The target is a SprT-like domain-containing protein from Cyanophyceae.

Target sequence: MNRLLGDINTRIPSLQPFTKKIKYDPAKFNPSPKDPRKRNWRGYVTGWPIHGEPPLKCWISDRAFSNTNVLNRTVRHEIWHLIQRHHPAIYGPSGSLREFDAHLRDLENRHGFRLNPAEKFLSLKEMEKNWRATQTEPHWKKNLKSFQRSNFQKRYNTVLKQTCNELKDTEFRTHKDYSRICGPVVNTFPYM

Starting minibinder sequence: QFSMVVPIKGNPETYVKKLIEILKEKDDEEIKVKIKELKYEGNRWYLKVEVETDGEKHEVEVYINDDGTLIKSTDDEGVFLFLFDIILEVDE

Backbone model:
């Protein structure tokens, strides 16, 4: 754990305020016989940096240590949630926006976190699913400012097109979800 | 007021040059990005960046100190996060 956090801080110094919040606590993660779902979780973030709320904590489970790549992806994904917890006005009301943004950042960020095609396809599906959910919510329509919506939209469009192009020469090209998500953007002229 | 202090990657002058390059790349018709002031003074770089959407202008102040730290501040949370994403890109 500590070596990985040191590597992240070296590669991405701007994440240092958030990586220092990550704790490895096997006693906090399952296995608890009472909640078997936590045995499958690789990591999660709880609490808020707000007075009167449970303290902000991030836990990484033993399942994340299966190999170095899984651990890197898990820690990075939870760092995005830590960032979001510092901005409750934007992210607090919407779990779908938080998951959209986390998967979007996983696909955007190339700082030594390489996703294989299956992982890219999974994050693409989760990003698109949560984007659709976010678009229907009152928080997106009423609480977010025009700049915030425009910025999320631009980031989504960029990453969607890039990720779909990266997957078009893979086994996922023929998958029905690839066709649904990527068909509109792969058919766009690349030089327009 | 939204502010953050983070370490930079590499030496300050190289970092500032890369930050400026990426800021210029982000400028477009929908989100206008302009560097209003750039100076080196008192052992630090200073940038004043204007971000404009829908006719609303917001300023972000960025200091990059010789000790390898970056301070940024603005009065708009969305603009703050926009700049944070740019800083992540500078670290690439």
């Amino acid at each position: 754990m500590n070596r990985l956090l040191g590597d992240i801080n070296t590669r991405i110094p701007s994440l240092q305020p958030f990586t220092k919040k990550i704790k490895y606590d096997p006693a906090k993660f399952n296995p608890s016989p009472k909640d078997p779902r936590k045995r499958n979780w690789r990591g999660y973030v709880t609490g808020w940096p707000i007075h009167g709320e449970p303290p902000l904590k991030c836990w990484i489970s033993d399942r994340a240590f299966s190999n170095t790549n899984v651990l890197n992806r898990t820690v990075r994904h939870e760092i995005w949630h830590l960032i979001q917890r510092h901005h409750p006005a934007i992210y607090g009301p919407s779990g779908s926006l938080r998951e959209f943004d986390a998967h979007l950042r996983d696909l955007e960020n190339r700082h030594g976190f390489r996703l294989n095609p299956a992982e890219k396809f999974l994050s693409l599906k989760e990003m698109e699913k949560n984007w659709r959910a976010t678009q229907t919510e009152p928080h997106w329509k009423k609480n977010l400012k025009s700049f915030q919506r425009s910025n999320f939209q631009k980031r989504y469009n960029t990453v969607l097109k890039q990720t779909c192009n990266e997957l078009k020469d893979t086994e996922f090209r023929t998958h029905k979800d690839y066709s649904r998500i990527c068909g509109p953007v792969v058919n766009t002229f690349p030089y327009m | 007021q939204f502010s953050m202090v983070v370490p930079i990657k590499g030496n300050p002058e190289t970092y500032v040059k890369k930050l400026i390059e990426i800021l210029k790349e982000k400028d477009d018709e929908e989100i206008k990005v302009k560097i209003k002031e750039l100076k080196y003074e008192g052992n630090r770089w200073y940038l004043k960046v204007e971000v404009e959407t829908d006719g609303e202008k917001h300023e972000v102040e960025v200091y990059i100190n010789d000790d390898g730290t970056l301070i940024k501040s603005t009065d708009d949370e969305g603009v703050f996060l926009f700049l944070f994403d740019i800083i992540l890109e500078v670290d690439e």

All structures and binding outcomes described here were predicted by computation, and none was measured in an experiment.

## Design 1: L88N

L88N was predicted to be unfavorable for binding relative to the starting design, which remained the baseline. Leu88, in the binder's second helix, had rested against target Leu15. Asn88 kept the backbone hydrogen bond to target His111 but traded the leucine contact for a hydrogen bond to target Ser14. Binder Asp85 also lost its salt bridge to target Arg155. An amide must shed water to enter an interface, so the new hydrogen bond probably did not repay the lost hydrophobic packing.

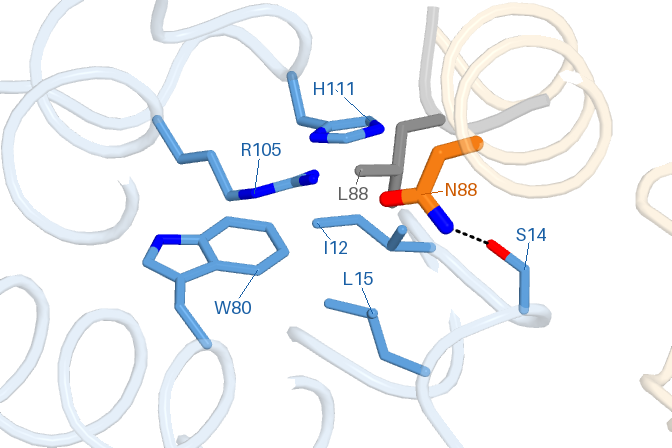
L88N is shown with the old side chain in gray, the new one in orange, and target residues including Ser14, Leu15 and His111 in blue. These views use one predicted model apiece and draw its polar contacts as dashes; the text follows the consensus of the predictions, so the two can differ.

## Design 2: P7L/L81F/F82Y/E92K

Following P7L/L81F/F82Y/E92K, the binder was predicted to bind about as strongly as before, and the baseline stood. Leu7, in the first strand, kept proline's contacts with target Pro13 and Gln16 and added a main-chain hydrogen bond to target Ser14, plausibly because leucine has the backbone NH that proline lacks. In the second helix, Phe81 reached beyond target His87 to Ile90 and Tyr91.

On the other hand, binder Tyr82 lost the contact that phenylalanine had made with target Phe147, and the terminal Lys92 stayed beside target Arg110 without a salt bridge. Gains and losses may have cancelled.

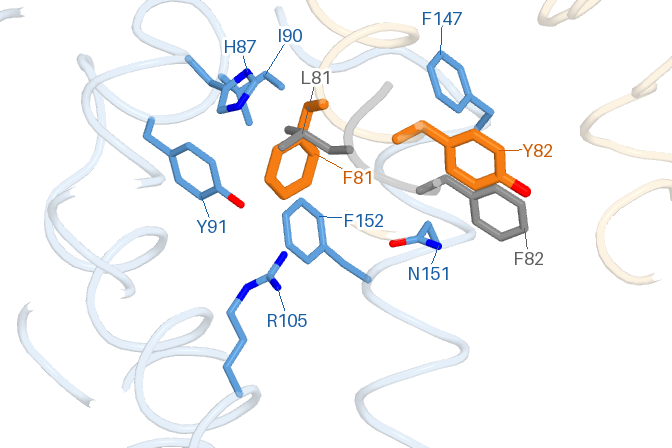
L81F and F82Y are shown with target residues including His87, Ile90, Tyr91 and Phe147.

## Design 3: K9Y/D28W/E77N/V79Y

When K9Y/D28W/E77N/V79Y was evaluated, the result was a far looser predicted binder than the baseline, and it was dropped. In the binder's loops, Lys9 had hydrogen-bonded to the backbone of target Arg11, and Asp28 had paired with target Lys154. In its second helix, Glu77 had hydrogen-bonded to target His87, and Val79 had touched target Phe147. The variant could not be placed reliably on the target, so its contacts are unknown. Removing charged partners while adding aromatic bulk may have disturbed several patches at once.

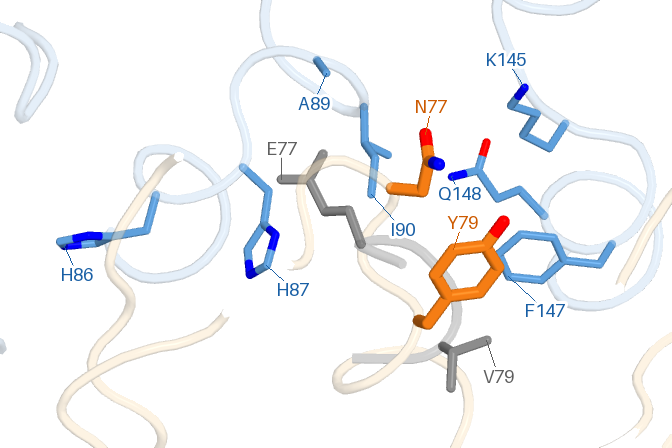
E77N and V79Y are shown with target residues including His87, Ile90 and Phe147.

## Design 4: I8L/V79I

Built from the baseline, the I8L/V79I variant was the weaker predicted binder and was not kept. Binder Ile8, in a loop, had only grazed target Pro13, and Leu8 made no lasting contact. Binder Ile79 met target Phe147 much as valine had, while binder Val6 lost its packing against target Pro17. Altered branching at position 8 might have shifted the neighboring strand, but these small differences do not clearly explain the result.

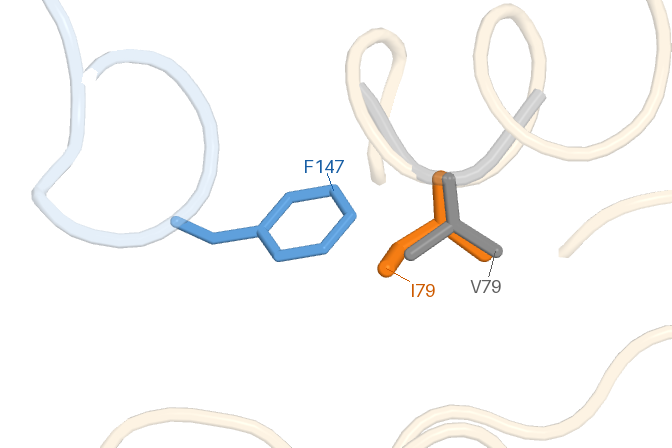
V79I is shown with target Phe147.

## Design 5: D85W

Set against the baseline, the D85W variant was essentially indistinguishable in predicted binding, so Asp85 stayed. This residue of the binder's second helix had formed salt bridges with target Arg105 and Arg155. Tryptophan instead lay against target Trp80, Ile83 and Arg105. Elsewhere, binder Leu81 gained contact with target Ile90, while some contacts with target Ser146, Phe147 and Asn151 disappeared. An indole can pack against both hydrophobic groups and arginine, which may have made up for the lost charge pairing.

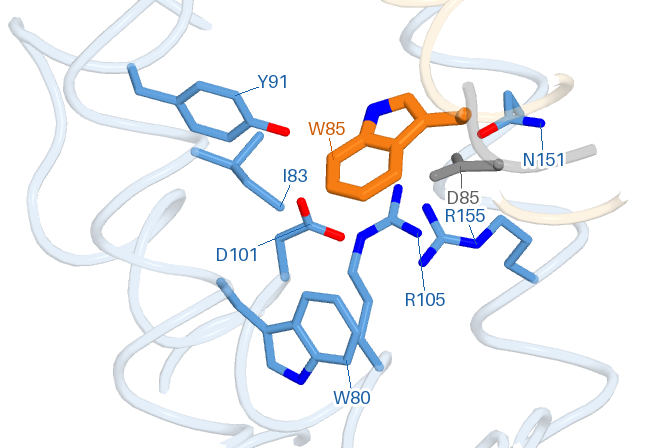
D85W is shown with target residues including Trp80, Ile83, Arg105 and Arg155.

## Design 6: E92Q

E92Q was predicted to be favorable for binding, and this design became the baseline. At the binder's C-terminus, Glu92 had touched target Arg110 and His111 and formed a salt bridge with the arginine. Gln92 kept only the packing against Arg110. Farther away, binder Glu30 gained a hydrogen bond to target Ser150 and a salt bridge to target Lys154, although binder Val51 and Asp54 lost contacts.

The local contacts do not explain the gain. Exposed salt bridges often contribute little because water competes for both partners, so this one may have been cheap to lose.

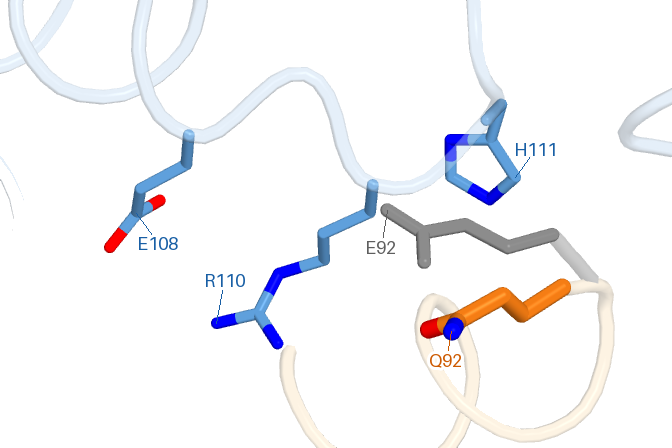
E92Q is shown with target Glu108, Arg110 and His111.

## Design 7: M4R/E77D/F80W/L81E

Following M4R/E77D/F80W/L81E, the binder was expected to bind far more weakly, and the baseline was unchanged. Met4, in the first strand, had contacted target Phe18 and His86. Binder Glu77, Phe80 and Leu81 had all gathered around target His87, with Leu81 also reaching target Ile90 and Tyr91. No trustworthy bound arrangement emerged for the variant. Placing charges at positions 4 and 81, against largely nonpolar surfaces, is a plausible cause, though the shorter residue at 77 and the larger one at 80 could also have contributed.

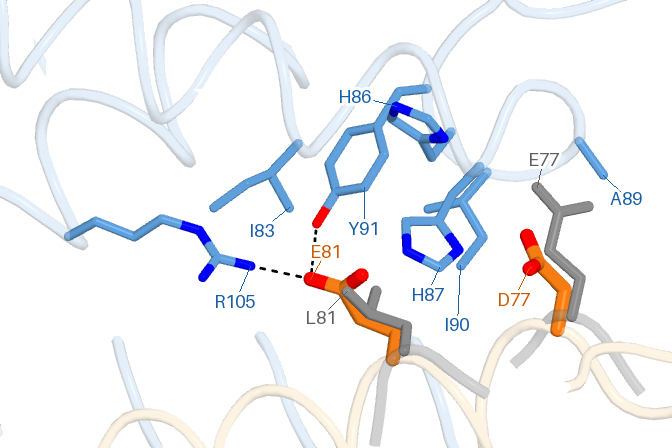
L81E and E77D are shown with target residues including His87, Ala89, Ile90 and Tyr91.

## Design 8: I8M/E77L/D85Y/D91F

Evaluation of I8M/E77L/D85Y/D91F gave a much looser predicted binder than the baseline, and it was discarded. Binder Ile8 had been marginal to the interface, but the acidic residues had all held polar partners: Glu77 the backbone of target Ala89, Asp85 target Arg105, and Asp91 target Ser14. The modelling found no convincing placement for the variant. Leucine and phenylalanine side chains cannot replace a carboxylate's hydrogen bonds, which suggests a reason without singling out one substitution.

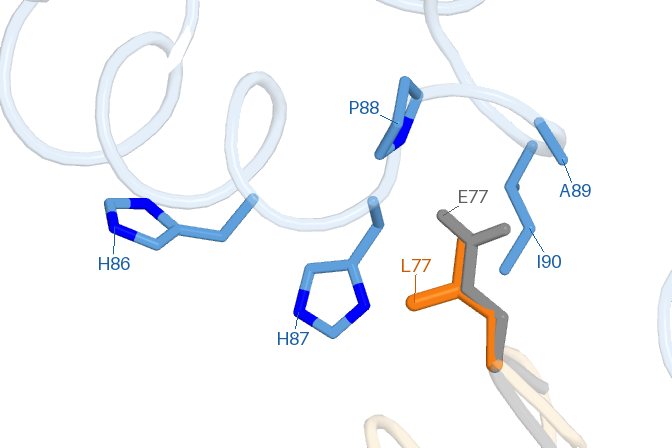
E77L is shown with the variant laid onto the earlier design's pose, near target residues including His87, Ala89 and Ile90.

## Design 9: D91E

The D91E variant, built from the baseline, was computed to be the stronger binder, and the substitution was carried forward with E92Q. Near the end of the binder's second helix, Asp91 had packed against target Ile12 and Pro13 and hydrogen-bonded to both the backbone and side chain of target Ser14. Glu91 preserved all of this and added packing against Ser14.

Binder Lys9, Val51 and Asp54 also gained contacts, while binder Phe84 and Leu88 lost theirs with target Phe18 and Leu15, respectively. The extra methylene may have let the carboxylate reach its partner while the rest of the binder settled more comfortably.

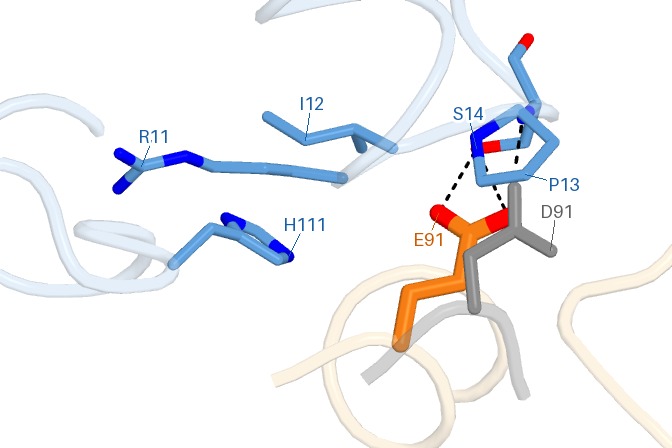
D91E is shown with target residues including Ile12, Pro13 and Ser14.

## Design 10: D85H

Compared with the new baseline, the D85H variant showed inferior predicted binding and was set aside. Binder His85 hydrogen-bonded to target Arg105 and still touched target Arg155, but aspartate's salt bridges to both were gone. Tryptophan had given up the same charge without an evident penalty. A reasonable inference is that histidine, mostly neutral and smaller than tryptophan, supplied neither the charge pairing nor enough packing to replace it.

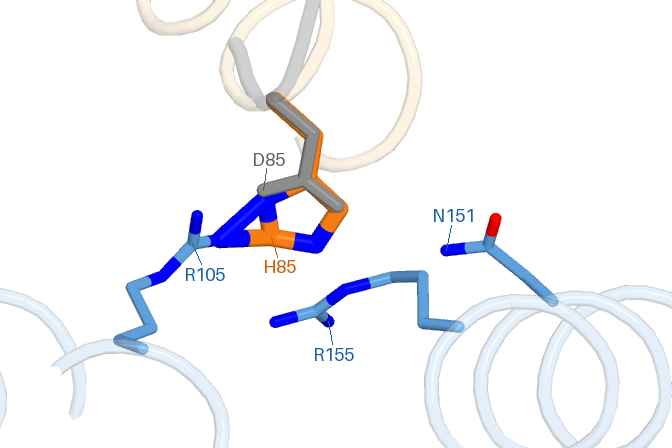
D85H is shown with target Arg105, Asn151 and Arg155.

## Design 11: E91S

The E91S variant's predicted affinity sank far below that of the baseline, so Glu91 was retained. The binder's glutamate had engaged target Ile12, Pro13 and Ser14, whereas the serine variant had no dependable position on the target. Serine can form hydrogen bonds, but it is uncharged and probably too short to reproduce those made by aspartate or glutamate. Because this substitution came alone, it pointed to position 91 as an anchor.

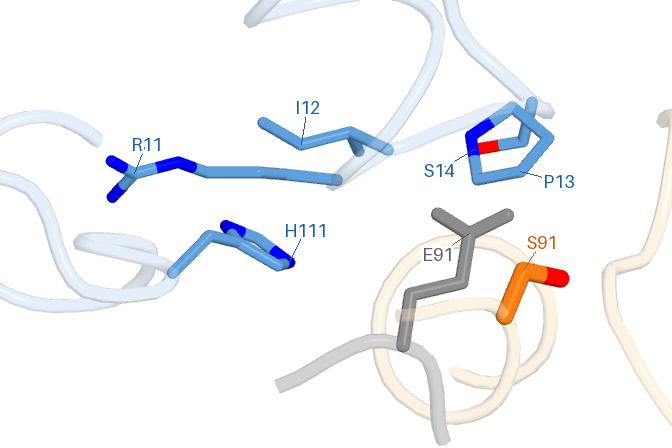
E91S is shown with the variant laid onto the earlier design's pose, near target residues including Ile12, Pro13 and Ser14.

## Design 12: I8V/L83I

The I8V/L83I variant's modelled affinity stayed about level with the baseline, and neither substitution was kept. Binder Val8 made no persistent target contact, and neither did leucine or isoleucine at position 83 in the second helix. Binder Phe84 gained contact with target Ser14, while some contacts with target Ser146 and Phe147 lapsed. The outcome fits conservative changes away from the main binding surface.

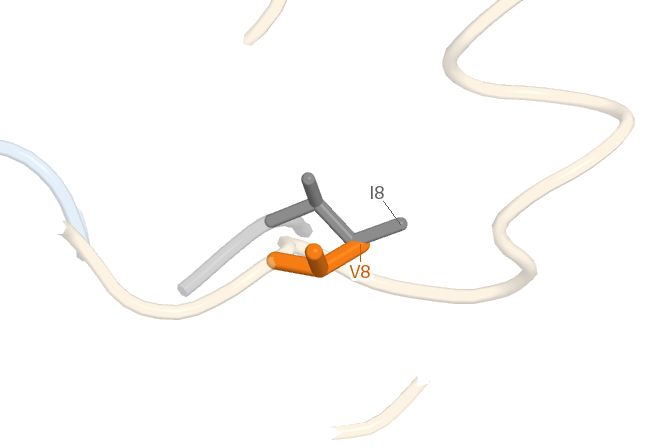
I8V is shown with no target residue close enough to be drawn.

## Design 13: H58Y/G78A

H58Y/G78A was predicted to favor binding, and both substitutions entered the baseline. His58, in the binder's fourth strand, had lacked a stable partner, whereas Tyr58 hydrogen-bonded to target Lys145. Gly78, in the second helix, had only brushed target Phe147 and Gln148, whereas Ala78 packed against both and against Lys145.

Tyrosine's longer reach and alanine's methyl group appear to have closed small gaps, and alanine may also have steadied the helix, since it favors that conformation more than glycine does. Neither was tested alone, so the credit belongs to the pair.

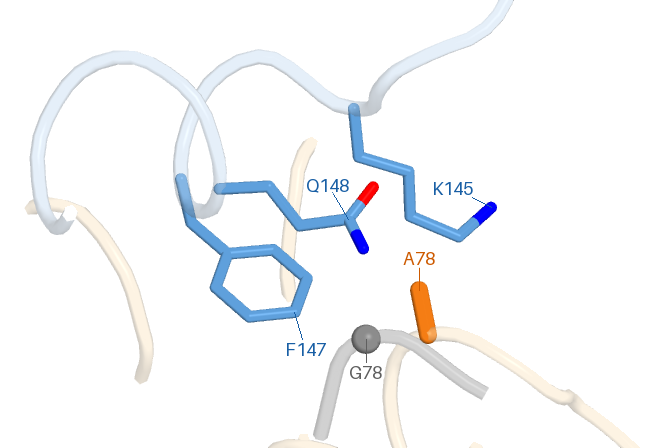
G78A is shown with target Lys145, Phe147 and Gln148.

## Design 14: E30D

Following E30D, the binder was computed to bind about as strongly as before, and the baseline kept Glu30. This loop residue had hydrogen-bonded to target Ser150 and formed a salt bridge with target Lys154. The shorter Asp30 kept the hydrogen bond, lost the salt bridge and settled against target Phe147 and Ser150, apparently an even trade.

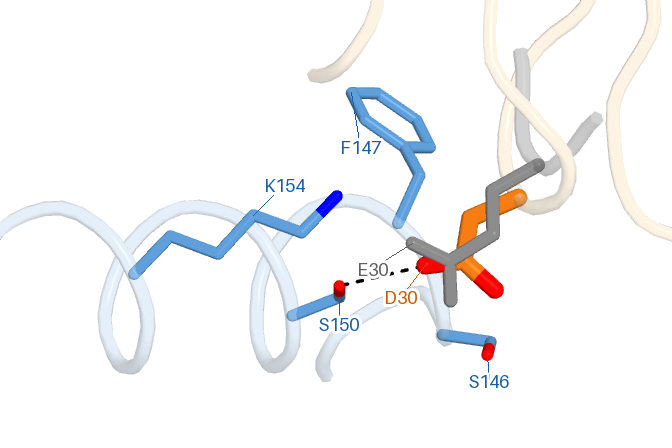
E30D is shown with target Ser146, Phe147, Ser150 and Lys154.

## Design 15: M4I/E30D/D54E/F80H

When M4I/E30D/D54E/F80H was evaluated, the result was a tighter predicted binder, which became the baseline. In the binder's first strand, Met4 had by then lost regular contact with the target, and Ile4 restored packing against target Phe18. Binder Asp54, in a loop, had scarcely reached target Lys145 and Ser146. The longer Glu54 lay against both and hydrogen-bonded to the serine's backbone and side chain.

Binder Asp30 again exchanged the salt bridge for contact with target Phe147. Binder His80 met target His87 as phenylalanine had, while nearby binder Glu77 moved its hydrogen bonding from His87 to the backbone of target Ala89 and Ile90. Since E30D alone had been neutral, the gain probably involved the other substitutions, whose shares cannot be separated.

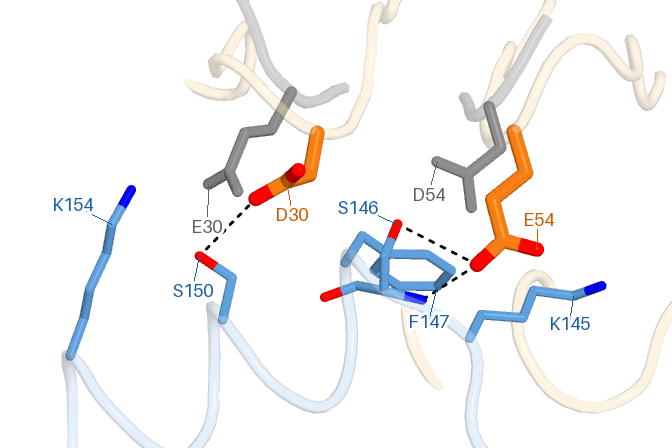
E30D and D54E are shown with target Lys145, Ser146, Phe147, Ser150 and Lys154.

## What the predictions favor

Design 15 was the best overall, with far stronger predicted binding than the start and a confidently modelled interface. It carried M4I/E30D/D54E/H58Y/G78A/F80H/D91E/E92Q.

Final sequence: QFSIVVPIKGNPETYVKKLIEILKEKDDEDIKVKIKELKYEGNRWYLKVEVETEGEKYEVEVYINDDGTLIKSTDDEAVHLFLFDIILEVEQ

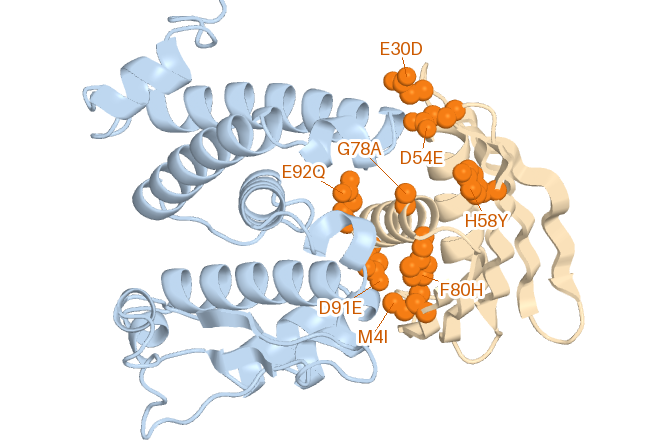
The whole final complex is shown with the target in pale blue, the binder in pale orange, and side chains that differ from the start as orange spheres.

The predictions favor a binder whose second helix combines well-placed carboxylates with nonpolar packing. The clearest preference is for an acid at binder position 91, glutamate over aspartate, to hydrogen-bond with target Ser14. Nearby, binder Leu88 suits target Leu15, and binder Ile4 and Phe84 cover target Phe18. Binder position 85 accepts either aspartate, paired with target Arg105, or the broad packing of tryptophan. Around target His87 to Tyr91, the best design used Glu77 for hydrogen bonds and His80 and Leu81 for packing. At binder position 92, neutral glutamine is preferred to glutamate.

Along target Lys145 to Lys154, the favored arrangement packs binder Ile31, Ala78 and Phe82 against target Phe147. Polar side chains with enough reach surround this patch: binder Glu54 for target Ser146, binder Tyr58 and Asp76 for target Lys145, and binder Asp28 for target Lys154.

The predictions argue against serine at binder position 91, asparagine at 88 and histidine at 85. Replacing Glu77, or placing charges at positions 4 and 81, also looks risky, although those substitutions appeared only in combinations, each of which had far weaker predicted binding.